Engineer: The target is a STAS domain protein from Planctomycetota: MVTTTTQGAVAVLAVDAPLNAESSDALRSAVEALPRIGRPQLVIDLSGVPLIDSAGCEALLDVRDSVCDIGGACCLAGVAPLCRDILWAAGLDEGFDVFQGTKEAVASYAR

The starting nanobody binder, numbered sequentially along its chain: QVQLQESGGGLVQPGGSLRLSCAASGTMASIPILGWYRQAPGKERELVASILKGGKTRYAESVEGRFTISRDNVKNTLYLQMNSLKPEDTAMYYCRDLLRDSWGQGTQVTVSS

Here is the predicted structure of the unmutated complex.
């Protein structure tokens, strides 16, 4: 399940399931459905994600790349300890700003 | 699902070496990310070494240069070679398929003179 909300100009995509092939497709679709007004500012809220597999790692990179390609920015929020270890082991930790929660992540775009 | 079981722990003097083993009950070659965790008394578990299916490895700063993770897909065994052991390496050690939500019983390593 991927739920899209907006906080000001920031889109928050909350994933409430393991981040696997199925939920990754939902995440990509949610990003593609975002309004193309200005440069997107995106938070991926992973607080509901207990596990990320290889397909999930690829999806995070694809979303980041697609948003950055059009001048936007993307960060992660709420990464559980196991998911943090997975991201580290896979080498994705250096490719994202990570915040403890969506409040902090959204605030990072203030200015 | 592949089951993993740790062994090879023991008591060793500072500066010594130990090799931990992690036996798999199924095909280890298909597991995308394997790792070794440790938990010292009163501390949280920490990932100290990982190895990807393609062979790429990463190490926590505290063990880099001293520990080596490897896998033998023919024997279905993951290894952790620990050299130049220090008292602060004393911990329960666990092997894990990082993409599964489960922990084994672990194997104890104690570094003491």
């Amino acid at each position: 399940m991927v739920t899209t909300t907006t906080q000001g100009a920031v889109a928050v995509l909350a994933v409430d399931a393991p981040l696997n092939a199925e939920s990754s497709d939902a995440l990509r679709s949610a990003v593609e459905a975002l309004p193309r007004i200005g440069r997107p500012q995106l938070v991926i809220d992973l607080s509901g994600v207990p596990l990320i597999d290889s397909a999930g790692c690829e999806a995070l990179l694809d979303v980041r790349d697609s948003v950055c390609d059009i001048g936007g920015a993307c960060c992660l929020a709420g990464v559980a300890p196991l998911c943090r270890d997975i991201l580290w082991a896979a080498g994705l930790d250096e490719g994202f700003d990570v915040f403890q929660g969506t409040k902090e992540a959204v605030a990072s775009y203030a200015r | 699902q592949v089951q993993l079981q740790e062994s090879g722990g023991g008591l060793v003097q500072p500066g010594g070496s130990l090799r931990l083993s992690c036996a798999a009950s199924g095909t280890m070659a298909s597991i995308p990310i394997l790792g070794w965790y440790r938990q010292a008394p009163g501390k949280e578990r920490e990932l100290v070494a990982s190895i990807l299916k393609g062979g790429k490895t990463r190490y926590a700063e505290s063990v880099e240069g001293r520990f080596t993770i490897s896998r033998d897909n023919v024997k279905n065994t993951l290894y952790l070679q620990m050299n130049s052991l220090k008292p602060e390496d004393t911990a329960m050690y666990y092997c894990r398929d990082l993409l599964r939500d489960s922990w084994g019983q672990g194997t104890q390593v104690t570094v003491s003179s």

Analyst: All structures and binding outcomes here are computational estimates, and none has been measured.

Engineer: Weaker or stronger: the binder with R58F?

Analyst: Much weaker, by prediction. In the binder's CDR2, R58 lies against target W88, hydrogen-bonds to its backbone and forms salt bridges with target D93 and E94. Phenylalanine cannot supply that polar chemistry, which may be why no reliable pose emerges. The starting design remains the incumbent.

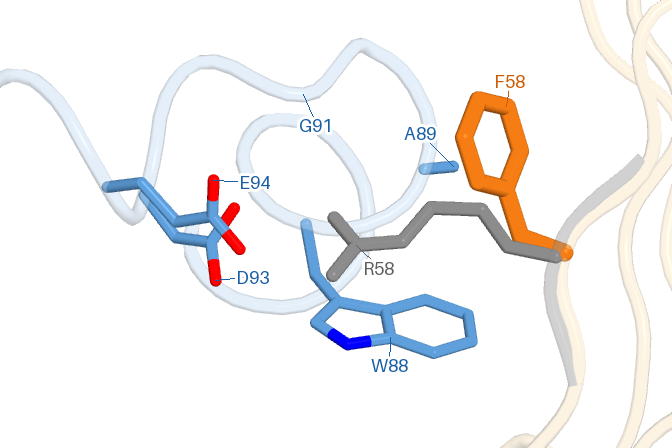
R58F overlaid on the earlier pose near target W88, D93 and E94, with the old side chain gray, the new one orange and target residues blue. In every panel, a dashed line is a polar contact in that particular model; only those that persist from model to model count as bonds in the text.

Engineer: I'm thinking about R58L+Y59I+R96N+L98I. Worth it?

Analyst: Probably not; binding is predicted to fall sharply, with no dependable placement. Binder Y59 only grazes target W88, and in CDR3, R96 grazes target L82 while L98 rests on target D85 and I86. Losing the charge at 58 is a plausible cause, but the changes cannot be separated.

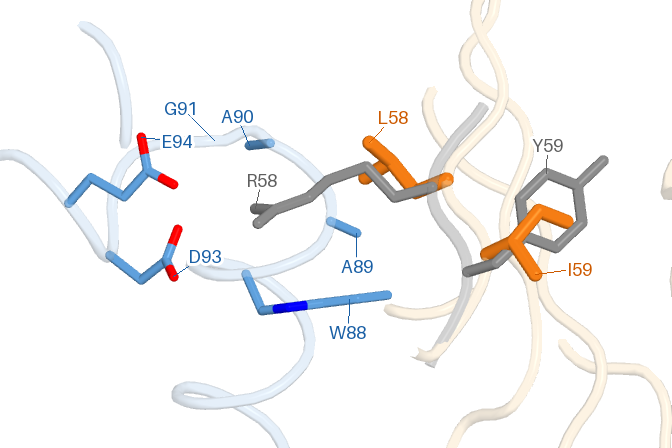
R58L and Y59I overlaid on the earlier pose near target W88, D93 and E94.

Engineer: Does L52F make the association less stable?

Analyst: Yes, in the prediction. Binder L52, in CDR2, just brushes target A89, whereas phenylalanine presses against A89 and A90. However, binder L98 loses target D85 and I86, and binder L99 loses target D53. The ring seems to gain its contact at CDR3's expense, so leucine stays.

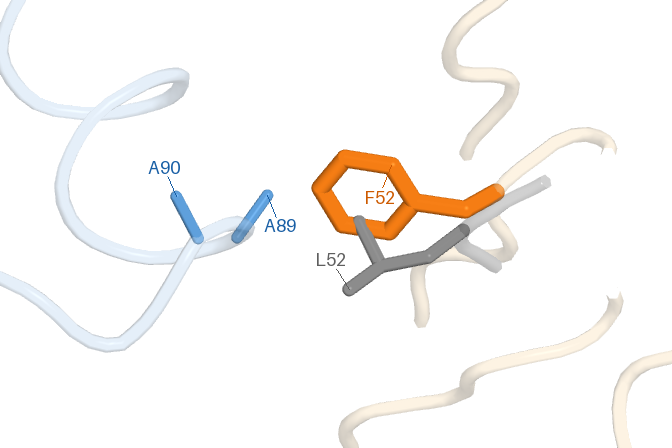
L52F beside target A89 and A90.

Engineer: Which binds more tightly, the L99A variant or the incumbent?

Analyst: Neither; they are predicted to be about equivalent. Alanine gives up this CDR3 leucine's contacts with target D53 and I86 and only skims target L51. Meanwhile, binder I33 in CDR1 gains contact with target A89, perhaps compensating. The incumbent stands.

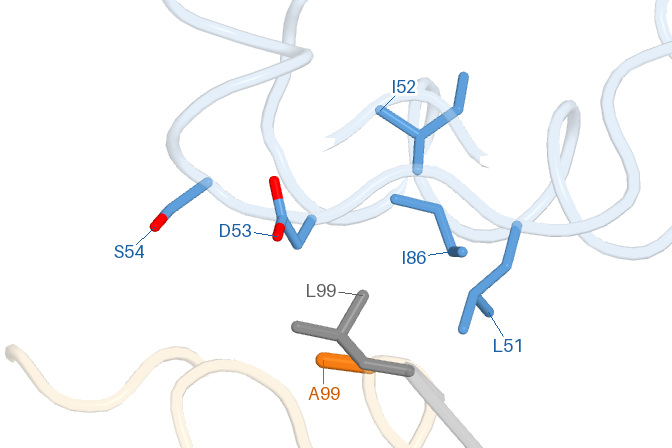
L99A near target L51, D53 and I86.

Engineer: Verdict on Y59F?

Analyst: Neutral for predicted binding. Either ring makes only glancing contact with target W88, so the tyrosine hydroxyl appears to contribute little. The change is not kept.

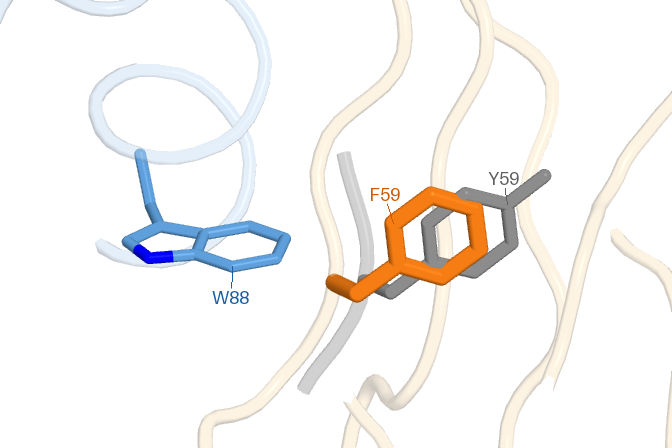
Y59F beside target W88.

Engineer: Is binding weaker or stronger with P32A+R58P+Y59H+L99D?

Analyst: Weaker, as modelled. Binder P58 touches target W88 and A89 but lacks arginine's hydrogen bond and salt bridges. Binder D99 loses target D53 and I86, A32 loses a faint touch on target S54, and H59 still grazes target W88. New contacts elsewhere, including a salt bridge from binder R96 to target D85, apparently fail to compensate.

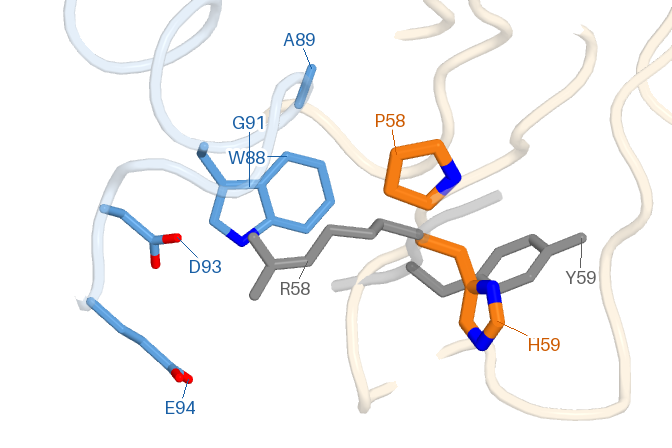
R58P and Y59H near target W88, A89 and D93.

Engineer: Would L52F+R58Y+R96Y+L98I be worth making?

Analyst: Probably not; binding is expected to drop. The binder adopts a different pose. Its Y58 hydrogen-bonds to target D85 and the backbone of P81, its F52 lies along the target helix from L82 to A89, and its I98 and, faintly, Y96 meet target D53. These contacts replace the old grip around target W88 and D93, with no single change identifiable as the cause.

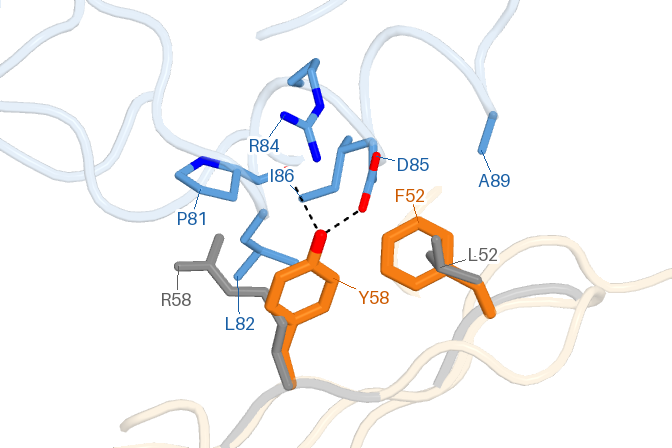
R58Y and L52F near target P81, L82 and D85, with the old binder overlaid on the new pose.

Engineer: Does S50D destabilize the complex?

Analyst: Yes, severely in the prediction, which finds no convincing pose. Binder S50, in CDR2, sits against target A89. Aspartate would probably bury a charge there, close to the target's acidic D85. Serine stays.

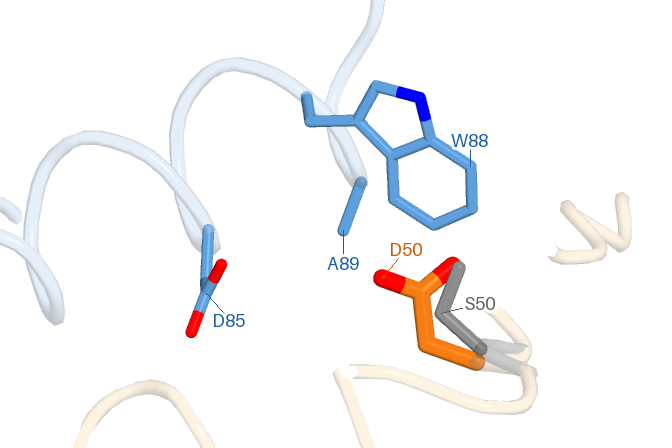
S50D overlaid on the earlier pose near target D85, W88 and A89.

Engineer: Compare L99M with the incumbent: which holds the target more tightly?

Analyst: The L99M variant, by prediction. Leucine touches target D53 and I86, while methionine touches D53 and S54, and binder I33 now settles against target A89 and A90. Since alanine is tolerated here, leucine seems to add little, and a longer, flexible chain may fit better. This becomes the incumbent.

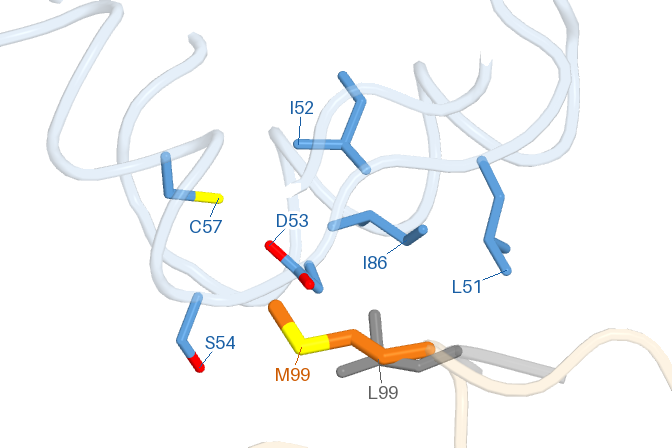
L99M near target D53, S54 and I86.

Engineer: What's the verdict on I33T+L52N+R58S+Y59G?

Analyst: Highly detrimental in the model, leaving no trustworthy pose. Together they remove the binder's hydrophobic contact from I33 to target A89 and A90, its salt bridge from R58 to target D93, and light touches from L52 and Y59. Any of these losses could contribute.

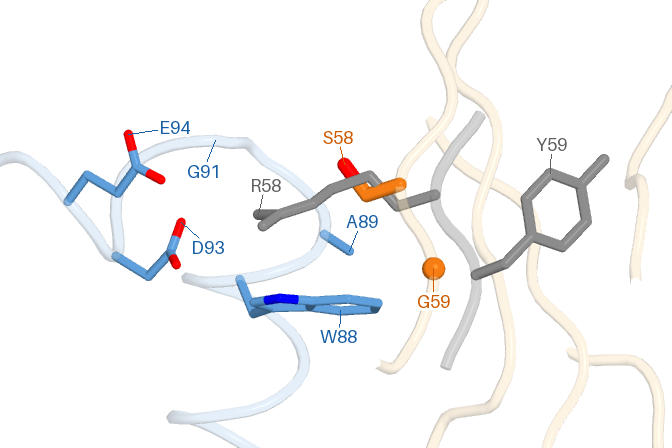
R58S and Y59G near target W88 and D93.

Engineer: Weaker or stronger with A29S+L52I+K56R+R58K?

Analyst: Stronger, as computed. In CDR2, binder K56 has no lasting target contact, but R56 hydrogen-bonds to the backbone of target A89 and A90. Arginine suits the carbonyls typically exposed at a helix end. Binder K58 preserves the interactions with target W88 and D93, I52 brushes target A89, and S29 stays off the interface. The new bonds may explain the gain, though no change is isolated. All four enter the incumbent.

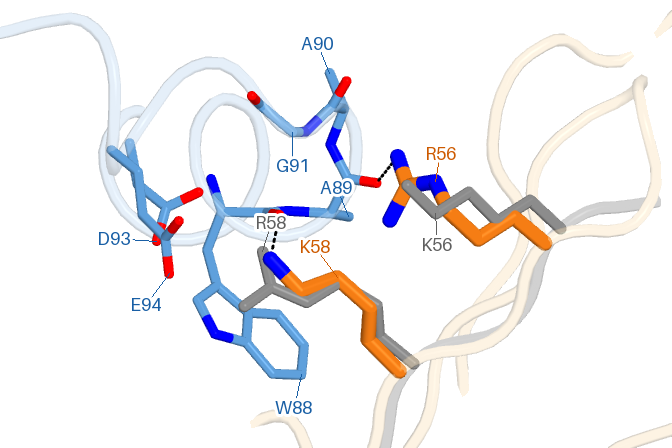
R58K and K56R near target W88, A89, A90 and D93.

Engineer: How about I52F+R56F+Y59F+R100L? Worth it?

Analyst: Probably not; a large loss is predicted, with no credible pose. Binder F56 cannot make arginine's hydrogen bonds to target A89 and A90, and phenylalanine at 52 is already unfavorable alone in an earlier round. Binder Y59 and R100 only skim target W88 and L51, respectively, though their share is unknown.

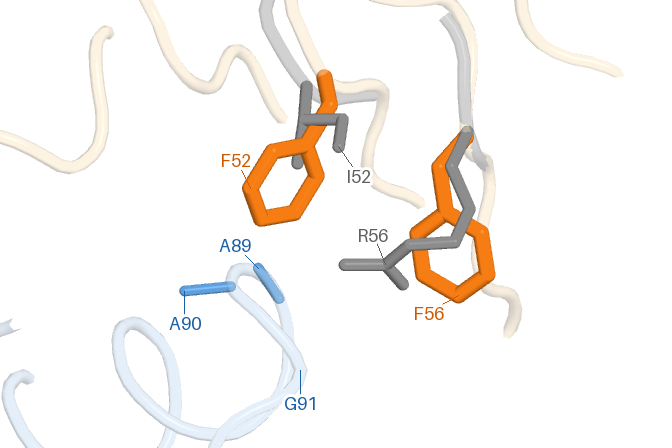
R56F and I52F overlaid on the earlier pose near target A89, A90 and G91.

Engineer: Does Y59F alone make this incumbent's complex less stable?

Analyst: No, predicted stability is about the same. Both rings again just brush target W88, suggesting this change is not what drives the previous round's loss. Tyrosine stays.

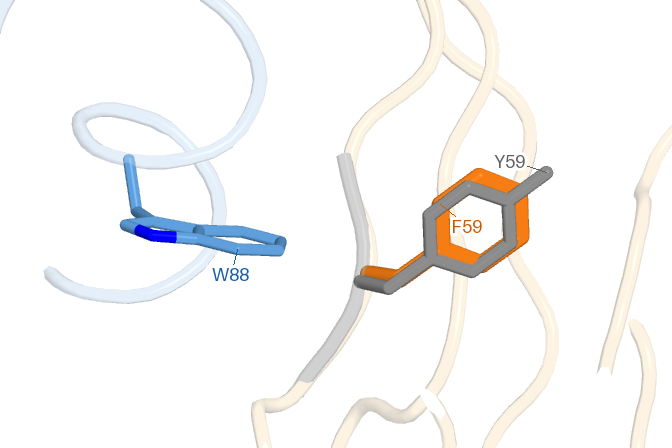
Y59F next to target W88.

Engineer: Which is the tighter binder, R96S or the incumbent?

Analyst: The R96S variant, according to the prediction. Binder R96 only grazes target L82, and serine makes no persistent contact, but binder D101 in CDR3 now rests against L82. Removing a bulky side chain may let the loop settle closer. R96S is carried forward.

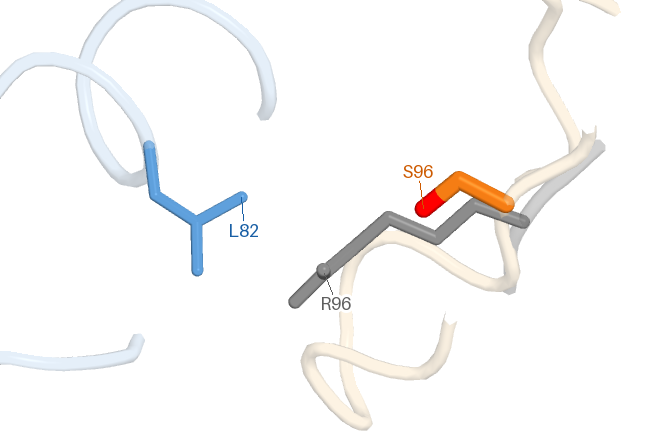
R96S near target L82.

Engineer: And the verdict on K58L?

Analyst: Strongly detrimental to predicted binding. Leucine keeps lysine's contact with target W88 and A89, but loses the hydrogen bond to the W88 backbone and the salt bridge with target D93. This is good evidence that hydrophobic contact alone is insufficient here. Lysine stays.

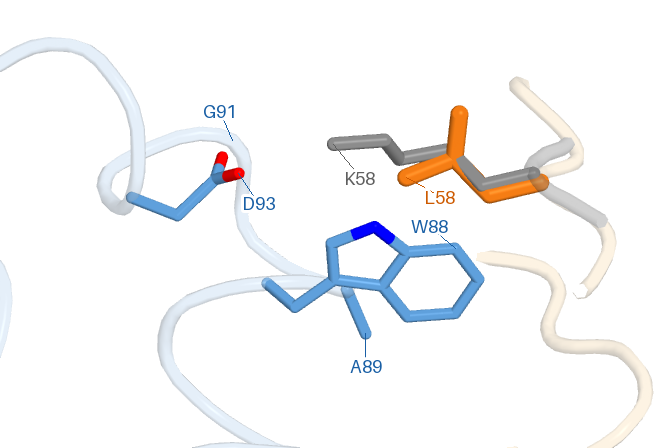
K58L near target W88, A89 and D93.

Engineer: Stronger or weaker with M28I+K58R+L98F+D101N?

Analyst: Far weaker, as modelled. Binder R58 keeps the polar bonds and adds target E94, F98 and N101 retain their predecessors' partners, and I28 stays off the interface. Elsewhere, binder I33 trades target A90 for I86, M99 trades target S54 for I52, and R56 loses its bond to target A89. The larger ring at 98 might shift the fit, but the contacts do not readily explain so large a drop.

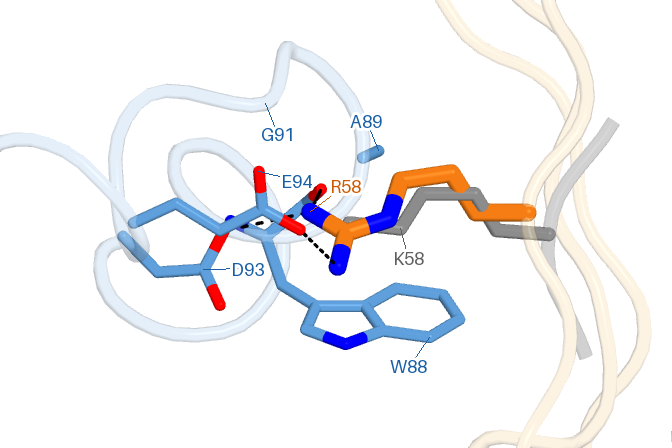
K58R near target W88, D93 and E94.

Engineer: Is I33H worth trying?

Analyst: Probably not; binding is predicted to fall steeply, and no reliable pose is found. Binder I33 covers the methyl groups of target A89 and A90, a small nonpolar patch that likely suits a polar ring poorly. Isoleucine stays.

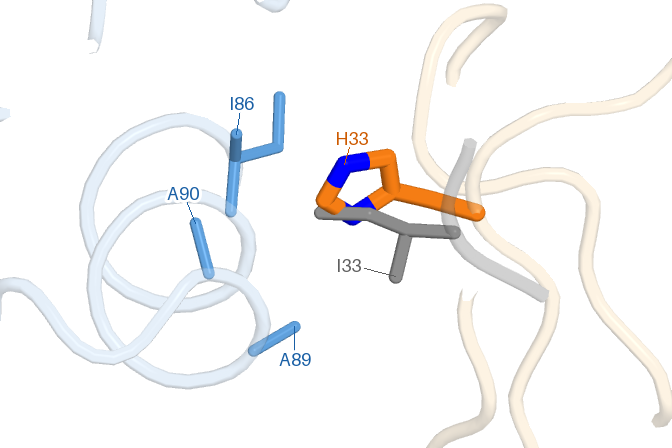
I33H near target I86, A89 and A90.

Engineer: Which design is best overall?

Analyst: The one carrying A29S+L52I+K56R+R58K+R96S+L99M, predicted to bind far better than the start, with a confidently modelled interface: QVQLQESGGGLVQPGGSLRLSCAASGTMSSIPILGWYRQAPGKERELVASIIKGGRTKYAESVEGRFTISRDNVKNTLYLQMNSLKPEDTAMYYCSDLMRDSWGQGTQVTVSS

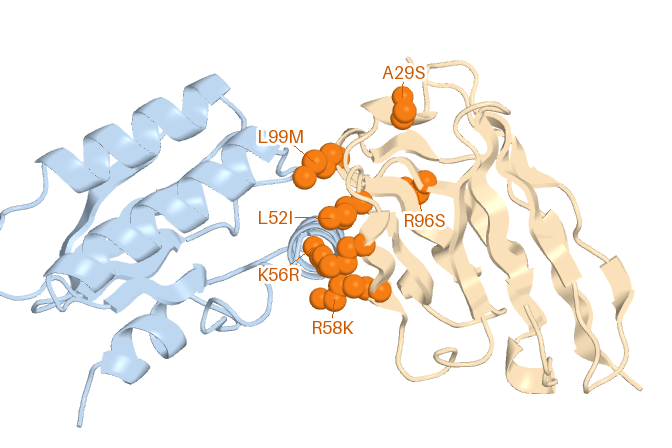
The final complex, with the target pale blue, the binder pale orange and side chains that differ from the start as orange spheres.

Engineer: So what does this target want from a binder?

Analyst: The predictions favor a grip on the target helix from L82 to A90 and the loop after it. Binder position 58 needs lysine or arginine to reach the target's W88 backbone and D93. Arginine at 56 bonds to the backbone of target A89 and A90, while aliphatic I33 covers their side chains.

Framework Y37 hydrogen-bonds to target D85, and framework L47 lies against target D85 and W88, though neither is varied here. In CDR3, the predictions favor flexible methionine at 99, reaching target D53, S54 and I86, and small serine at 96, with binder D101 meeting target L82. Binder L98 rests on target D85 and I86, and position 59 accepts tyrosine or phenylalanine.

They argue against an uncharged residue at 58, aspartate at 50, histidine at 33 and phenylalanine at 52, where added local contact comes with losses elsewhere.